User: Which surface of antibiotic biosynthesis monooxygenase from Hyphomonadaceae does this nanobody cover?

Target: MLHVYAKITPKPEHYEHAKSAVEAIVPATVKETGCARFEFFTDPNSTTLHLVETWTDQTALDAHYAQPYTKKVFAAYQDWLAKPPEVQTMTRLA

Starting nanobody: QVQLVESGGGLVQAGGSLRLSCAASGSISKDDDVGWYRQAPGKQRELVAAIVVEGFIFYADSVKGRFTLSRDNAKNTVYLQMNSLKPEDTAVYYCNVRLGGSYWGQGTQVTVSS

Co-folded model of the target and the binder:
Amino acid sequence: MLHVYAKITPKPEHYEHAKSAVEAIVPATVKETGCARFEFFTDPNSTTLHLVETWTDQTALDAHYAQPYTKKVFAAYQDWLAKPPEVQTMTRLA
Amino acid sequence: QVQLVESGGGLVQAGGSLRLSCAASGSISKDDDVGWYRQAPGKQRELVAAIVVEGFIFYADSVKGRFTLSRDNAKNTVYLQMNSLKPEDTAVYYCNVRLGGSYWGQGTQVTVSS
Repeated sequence: MLHVYAKITPKPEHYEHAKSAVEAIVPATVKETGCARFEFFTDPNSTTLHLVETWTDQTALDAHYAQPYTKKVFAAYQDWLAKPPEVQTMTRLA
Repeated sequence: QVQLVESGGGLVQAGGSLRLSCAASGSISKDDDVGWYRQAPGKQRELVAAIVVEGFIFYADSVKGRFTLSRDNAKNTVYLQMNSLKPEDTAVYYCNVRLGGSYWGQGTQVTVSS
């Protein structure tokens, strides 16, 4: 299992755009082969967005990044984010 | 362990072009975050461009449309093509890889004369 955390920091004027773009792809993403978890969160002050994901392997994650709807989100994020998405893999400890 | 060596800096007139290279001594996988940062005298280090995931490159607003980041996995090298250079681009440019820890090169000076 491959565990991924992503932190998304929108420009303040684009927070709702950034949030809505990922919300729109959740239904399709959770149906992708190899998607075990794809959960989308905001912080208490509605300033940053967070994804907690689990994929069966790297091939499944790569297929997700190749989806047209995922590419569309990344393309829009070039204009909407204050800084690069922070994407990192995690190892389960418990 | 990864060692990073930047090259390709120099003096160039405004409107000119430079291509920076970042060579890695260890393997950089397609999943590694690789990026370029810069620091002008008296300023904080700032992001220029980064590979976030395979197929997505994020650019700072100040360089969009002028700079292009690319990677040659066969040569274990990341490039920054800098076009339409401005005096404001004058800085030391650093390569960075975020793989289990932050790895930085020594930096390469870029000076853009007006």

Advisor: It covers helical residues including Asp62, Tyr65, Phe74 and Gln78, the loop from Leu81 to Pro85, and a strand carrying Val87. Numbering is sequential along each chain, without an antibody scheme. All structures and binding effects here are predicted, not measured.

User: After Asp31Arg in CDR1, how well does the nanobody bind?

Advisor: Probably about as well as before. Arginine keeps the hydrogen bond to target Gln58 and turns a like-charge encounter with target Asp62 into a salt bridge. Binder Lys30 loses its own bridge to Asp62, however, which may cancel the benefit. The starting nanobody remains the running best.

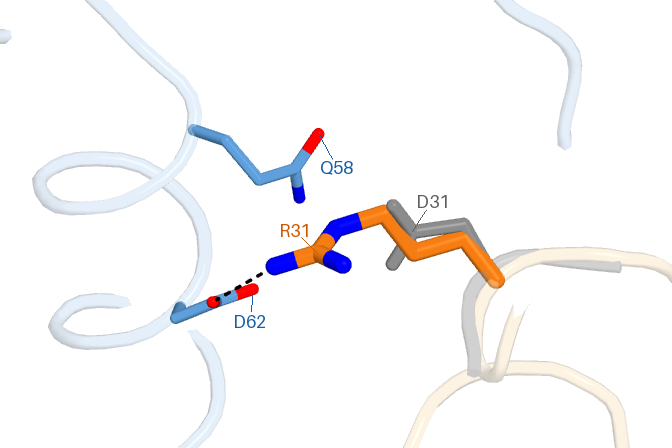
Asp31Arg beside Gln58 and Asp62, with the old side chain gray, the new orange and target residues blue. Dashes in these pictures mark polar contacts in a single prediction; only those that persist from model to model count as bonds in the text.

User: If Ala50Leu and Phe58Val go into CDR2, is the complex more or less stable?

Advisor: Far less stable, by prediction, with no reliable binding arrangement. Ala50 only grazes target Pro84, while Phe58 lies against target Gln78, Leu81, Lys83 and Pro84. Losing the ring or crowding position 50 could be responsible.

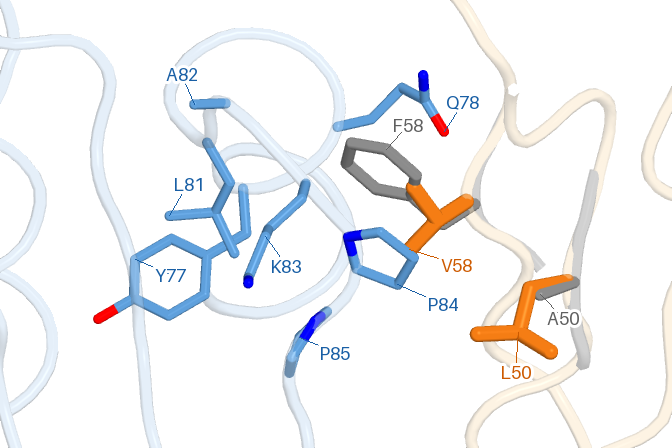
Ala50Leu and Phe58Val overlaid on the earlier pose, near target Gln78 and Leu81 through Pro85.

User: Does Asp31Arg with Phe58Trp sacrifice binding strength?

Advisor: No, predicted strength improves, making this the running best. Arg31 only brushes target Gln58, and Trp58 rests on target Lys83 and Pro84. Since Asp31Arg alone is neutral, tryptophan probably supplies the gain, perhaps because its broad ring suits proline and lysine's hydrocarbon stem.

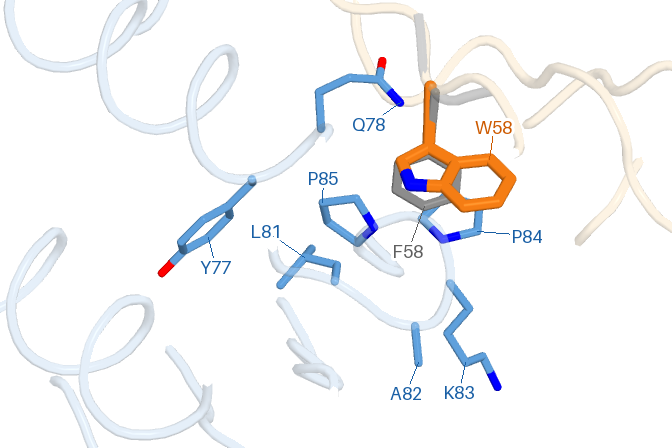
Phe58Trp beside target Lys83 and Pro84.

User: Up, down or flat: binding after Arg31Asn and, in CDR3, Leu99Asn?

Advisor: Flat, in the prediction, so neither is kept. Asn31 hydrogen-bonds to target Gln58, while Asn99 gives up leucine's faint contact with target Val87 and Gln88. Both positions seem peripheral.

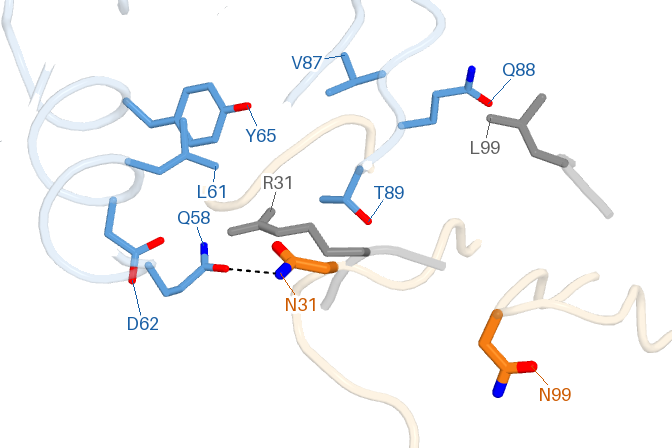
Arg31Asn and Leu99Asn with target Gln58, Val87 and Gln88.

User: Does the Val53Ser design lose affinity?

Advisor: Yes, predicted affinity is lost. In CDR2, valine nestles against target Tyr65, Phe74 and Val87, whereas serine only skims Tyr65 and Val87. A small polar side chain probably covers this hydrophobic patch poorly.

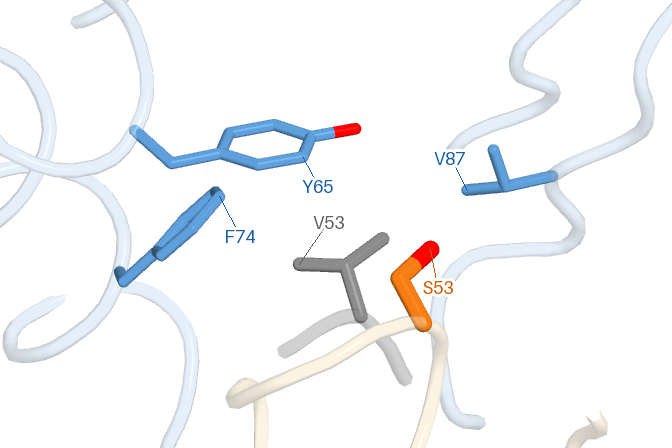
Val53Ser beside target Tyr65, Phe74 and Val87.

User: How well does it bind after Phe56Gln and Tyr59His, both in CDR2?

Advisor: Probably far less well, and no convincing placement emerges. In the running best, Phe56 meets target Phe74, and Tyr59 touches target Gln78 and makes a backbone hydrogen bond to it. Losing the aromatic pairing may hurt, but the two effects cannot be separated.

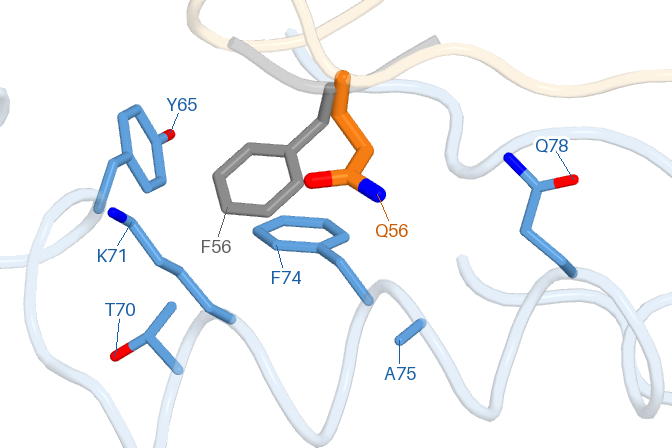
Phe56Gln near target Tyr65, Phe74 and Gln78.

User: With Tyr59Trp alone, is the complex more or less stable?

Advisor: Less stable, as modelled. Tryptophan makes no lasting target contact, and the backbone hydrogen bond to target Gln78 passes to binder Ile57. The larger ring may fit poorly here.

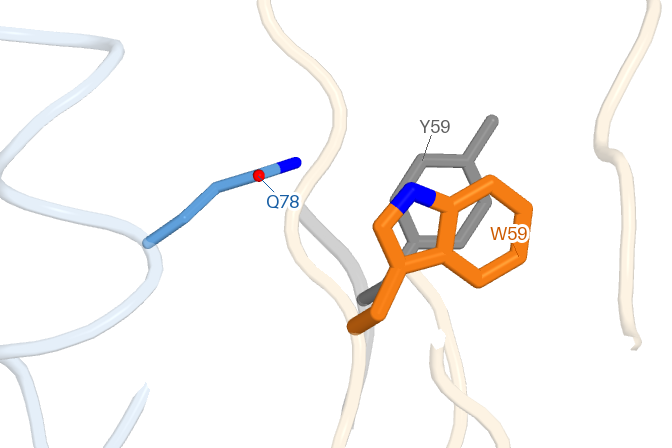
Tyr59Trp near target Gln78.

User: Do Trp58Leu and Leu99Lys sacrifice strength?

Advisor: Yes, a great deal of predicted strength, and the nanobody's position becomes uncertain. Trp58 covers target Lys83 and Pro84 while Leu99 hardly reaches the target, so losing the ring is the likelier cause.

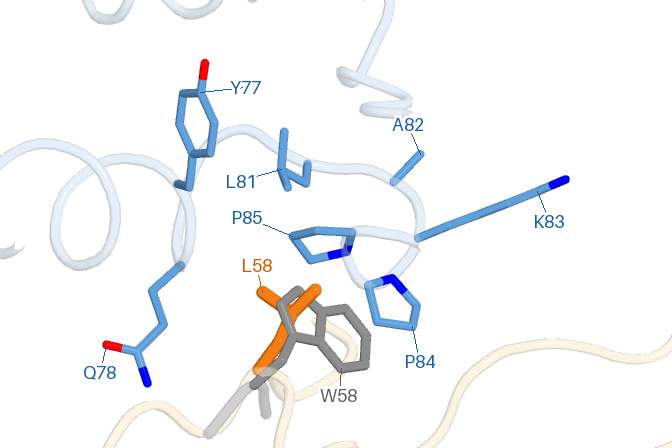
Trp58Leu beside target Lys83 and Pro84.

User: Up, down or flat after Arg31Ala and Val53Trp?

Advisor: Down, computationally. Ala31 loses the light touch on target Gln58. Trp53 still meets target Tyr65 and Val87 but leaves Phe74, and the nanobody shifts. Tryptophan may be too bulky for valine's place, though both replacements could contribute.

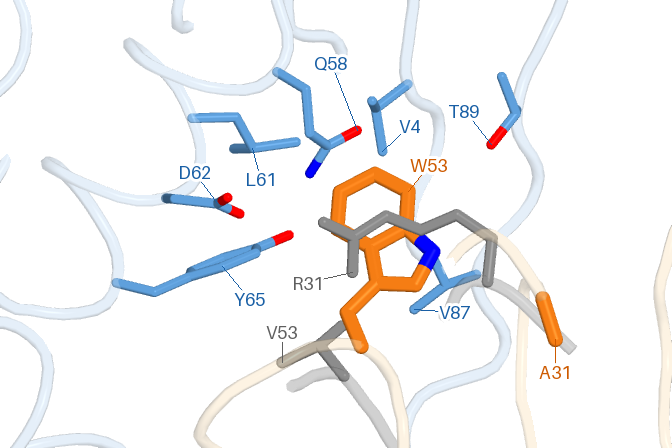
Arg31Ala and Val53Trp with target Gln58, Tyr65 and Val87.

User: Does Trp58Leu by itself lose affinity?

Advisor: Yes, the predicted loss is large, with no dependable pose. This replacement alone is therefore enough to undo the modelled interface. Leucine is hydrophobic but lacks a flat face to lay over target Lys83 and Pro84, so shape appears to matter.

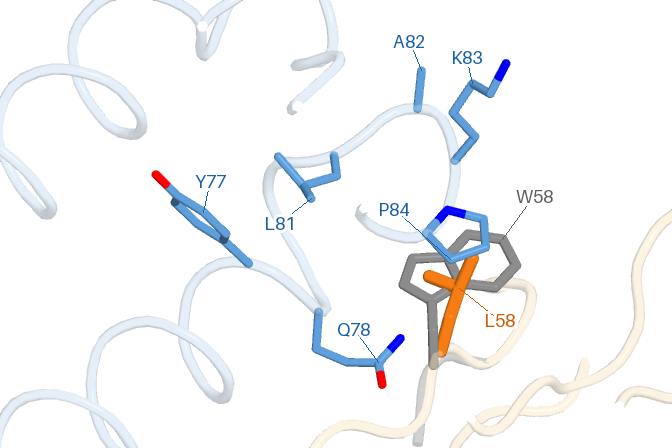
Trp58Leu overlaid on the earlier pose, beside target Lys83 and Pro84.

User: After Glu54Arg and Phe56Ile in CDR2, how well does it bind?

Advisor: Probably far less well, without a trustworthy placement. Arginine would remove Glu54's like-charge encounter with target Asp62, but isoleucine removes the ring that meets target Phe74. Any electrostatic benefit may be masked.

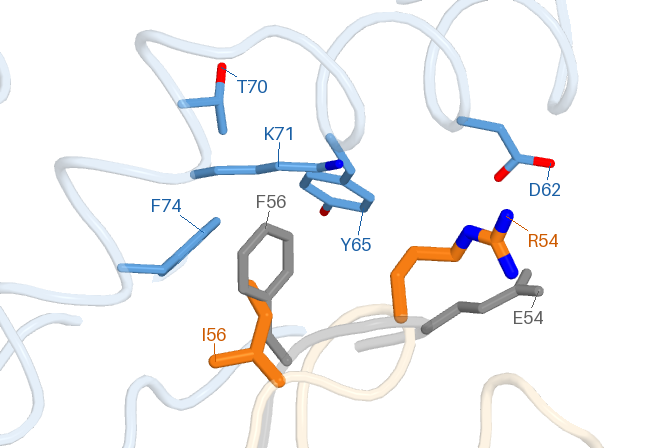
Glu54Arg and Phe56Ile near target Asp62 and Phe74.

User: Would Arg98Asn in CDR3 make the complex more or less stable?

Advisor: Less stable, the prediction says. Arginine lies along target Pro84 and hydrogen-bonds to the backbone of target Pro85. Asparagine holds neither contact, probably because it is too short.

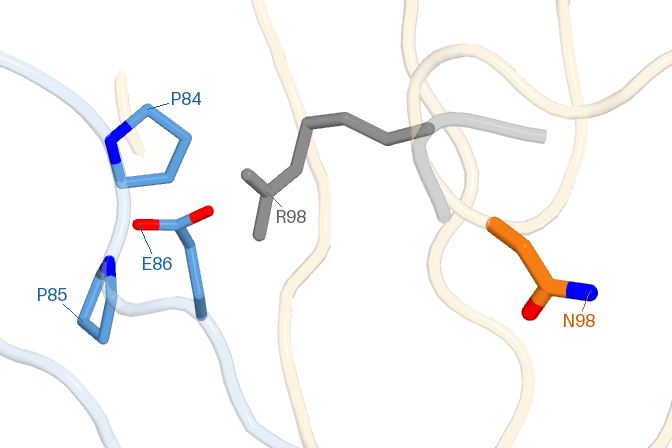
Arg98Asn near target Pro84 and Pro85.

User: Does pairing Phe56Gln with Tyr59Arg sacrifice strength?

Advisor: Yes, predicted strength falls sharply, leaving no credible pose. The aromatic residues that meet target Phe74 and Gln78 are both gone. Phe56Gln has now fared badly with two different partners, though each also removes Tyr59.

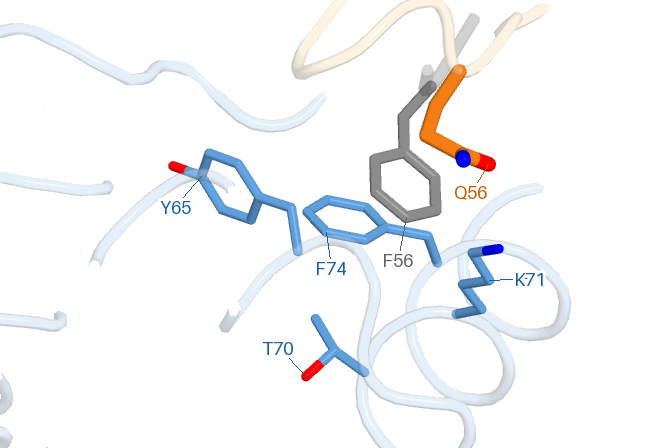
Phe56Gln near target Tyr65 and Phe74.

User: Up, down or flat with Ile57Thr in CDR2 and Leu99Gln?

Advisor: Up, by prediction, and this becomes the running best. Where Ile57 only grazes target Gln78, Thr57 takes over Tyr59's backbone hydrogen bond to it. Binder Phe56 gains contact with target Tyr77 and Gln78, while Gln99 loses leucine's faint contacts. Similar rearrangements appear in poorer designs, so the contacts don't explain the gain, and neither replacement can take sole credit.

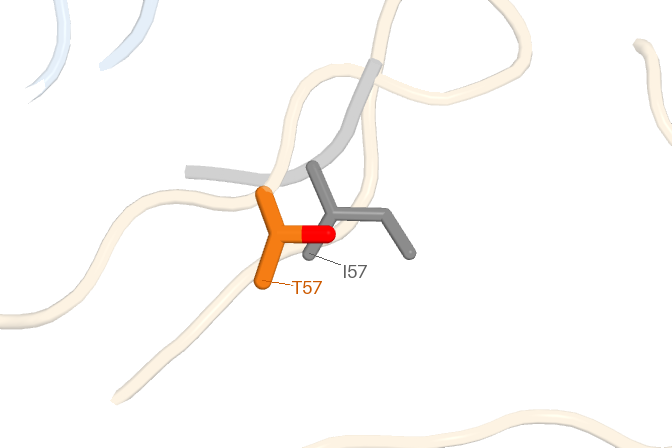
Ile57Thr, with no target residue near enough to draw.

User: Does the Trp58Tyr design lose affinity?

Advisor: Yes, much predicted affinity is lost, and its placement is unresolved. Tryptophan now spans target Ala82, Lys83 and Pro84, and evidently not every aromatic ring can substitute. Since phenylalanine serves in the starting nanobody, tyrosine's hydroxyl may be the difficulty.

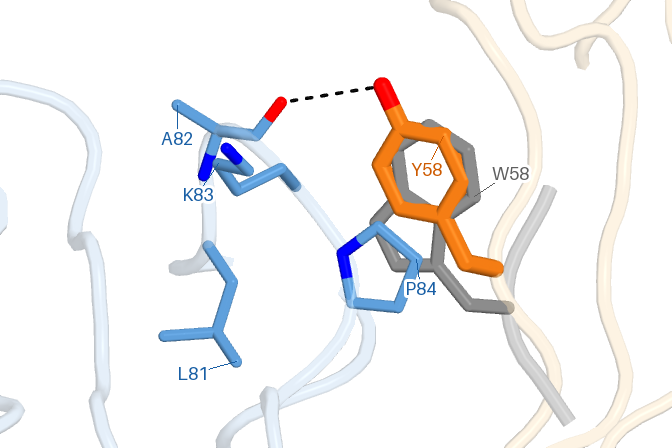
Trp58Tyr beside target Leu81 through Pro84.

User: How well does it bind after Phe56Leu and Thr57Tyr?

Advisor: Probably far less well. Phe56 reaches target Phe74, Tyr77, Gln78 and Pro85, whereas leucine keeps only Phe74. Tyr57 just brushes target Gln78, and the backbone hydrogen bond returns to binder Tyr59. Reduced packing at position 56 is a plausible cause, though not an isolated one.

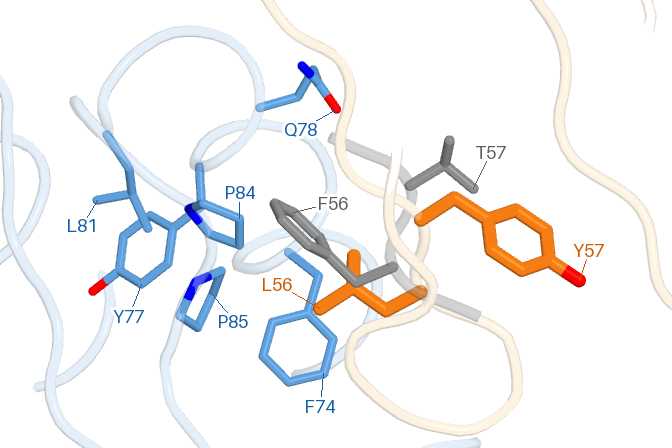
Phe56Leu and Thr57Tyr with target Phe74, Tyr77, Gln78 and Pro85.

User: If Gly55Val goes into CDR2, is the complex more or less stable?

Advisor: More stable, as computed, so it becomes the running best. Glycine has no lasting target contact, while valine settles against target Tyr65 and Phe74. Binder Val53 lets go of Phe74, but the two valines together probably cover the hydrophobic patch more fully.

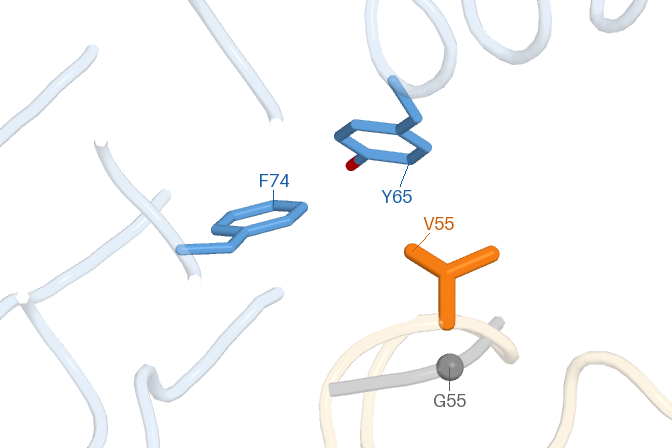
Gly55Val beside target Tyr65 and Phe74.

User: Which design is best overall?

Advisor: That last one, carrying Asp31Arg, Gly55Val, Ile57Thr, Phe58Trp and Leu99Gln. It is predicted to bind far better than the starting nanobody, with a confidently modelled interface.

Final nanobody: QVQLVESGGGLVQAGGSLRLSCAASGSISKRDDVGWYRQAPGKQRELVAAIVVEVFTWYADSVKGRFTLSRDNAKNTVYLQMNSLKPEDTAVYYCNVRQGGSYWGQGTQVTVSS

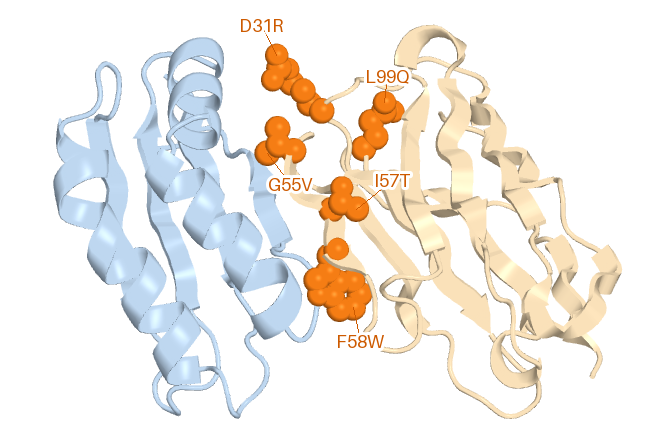
The final complex, with the target pale blue, the binder pale orange and changed side chains as orange spheres.

User: What does this target want from a binder?

Advisor: The predictions favor a hydrophobic interface carried mainly by CDR2. Compact valines at binder positions 53 and 55 cover target Tyr65, Phe74 and Val87. Phenylalanine at 56 reaches target Phe74, Tyr77, Gln78 and Pro85. Tryptophan at 58 lies over target Ala82 through Pro84 and hydrogen-bonds to the backbone of Leu81.

Around that core, binder Thr57 makes a backbone hydrogen bond to target Gln78, and binder Arg31, Asp61 and Lys64 form salt bridges with target Asp62, Lys11 and Asp79, respectively. Binder positions 31 and 99 seem tolerant. Tyr59 and Arg98 appear worth keeping, although neither is among the final design's contacts.

The predictions argue against leucine or tyrosine at 58, serine at 53, tryptophan at 59 and asparagine at 98. On evidence from paired replacements only, they also discourage valine at 58, tryptophan at 53 and nonaromatic residues at 56.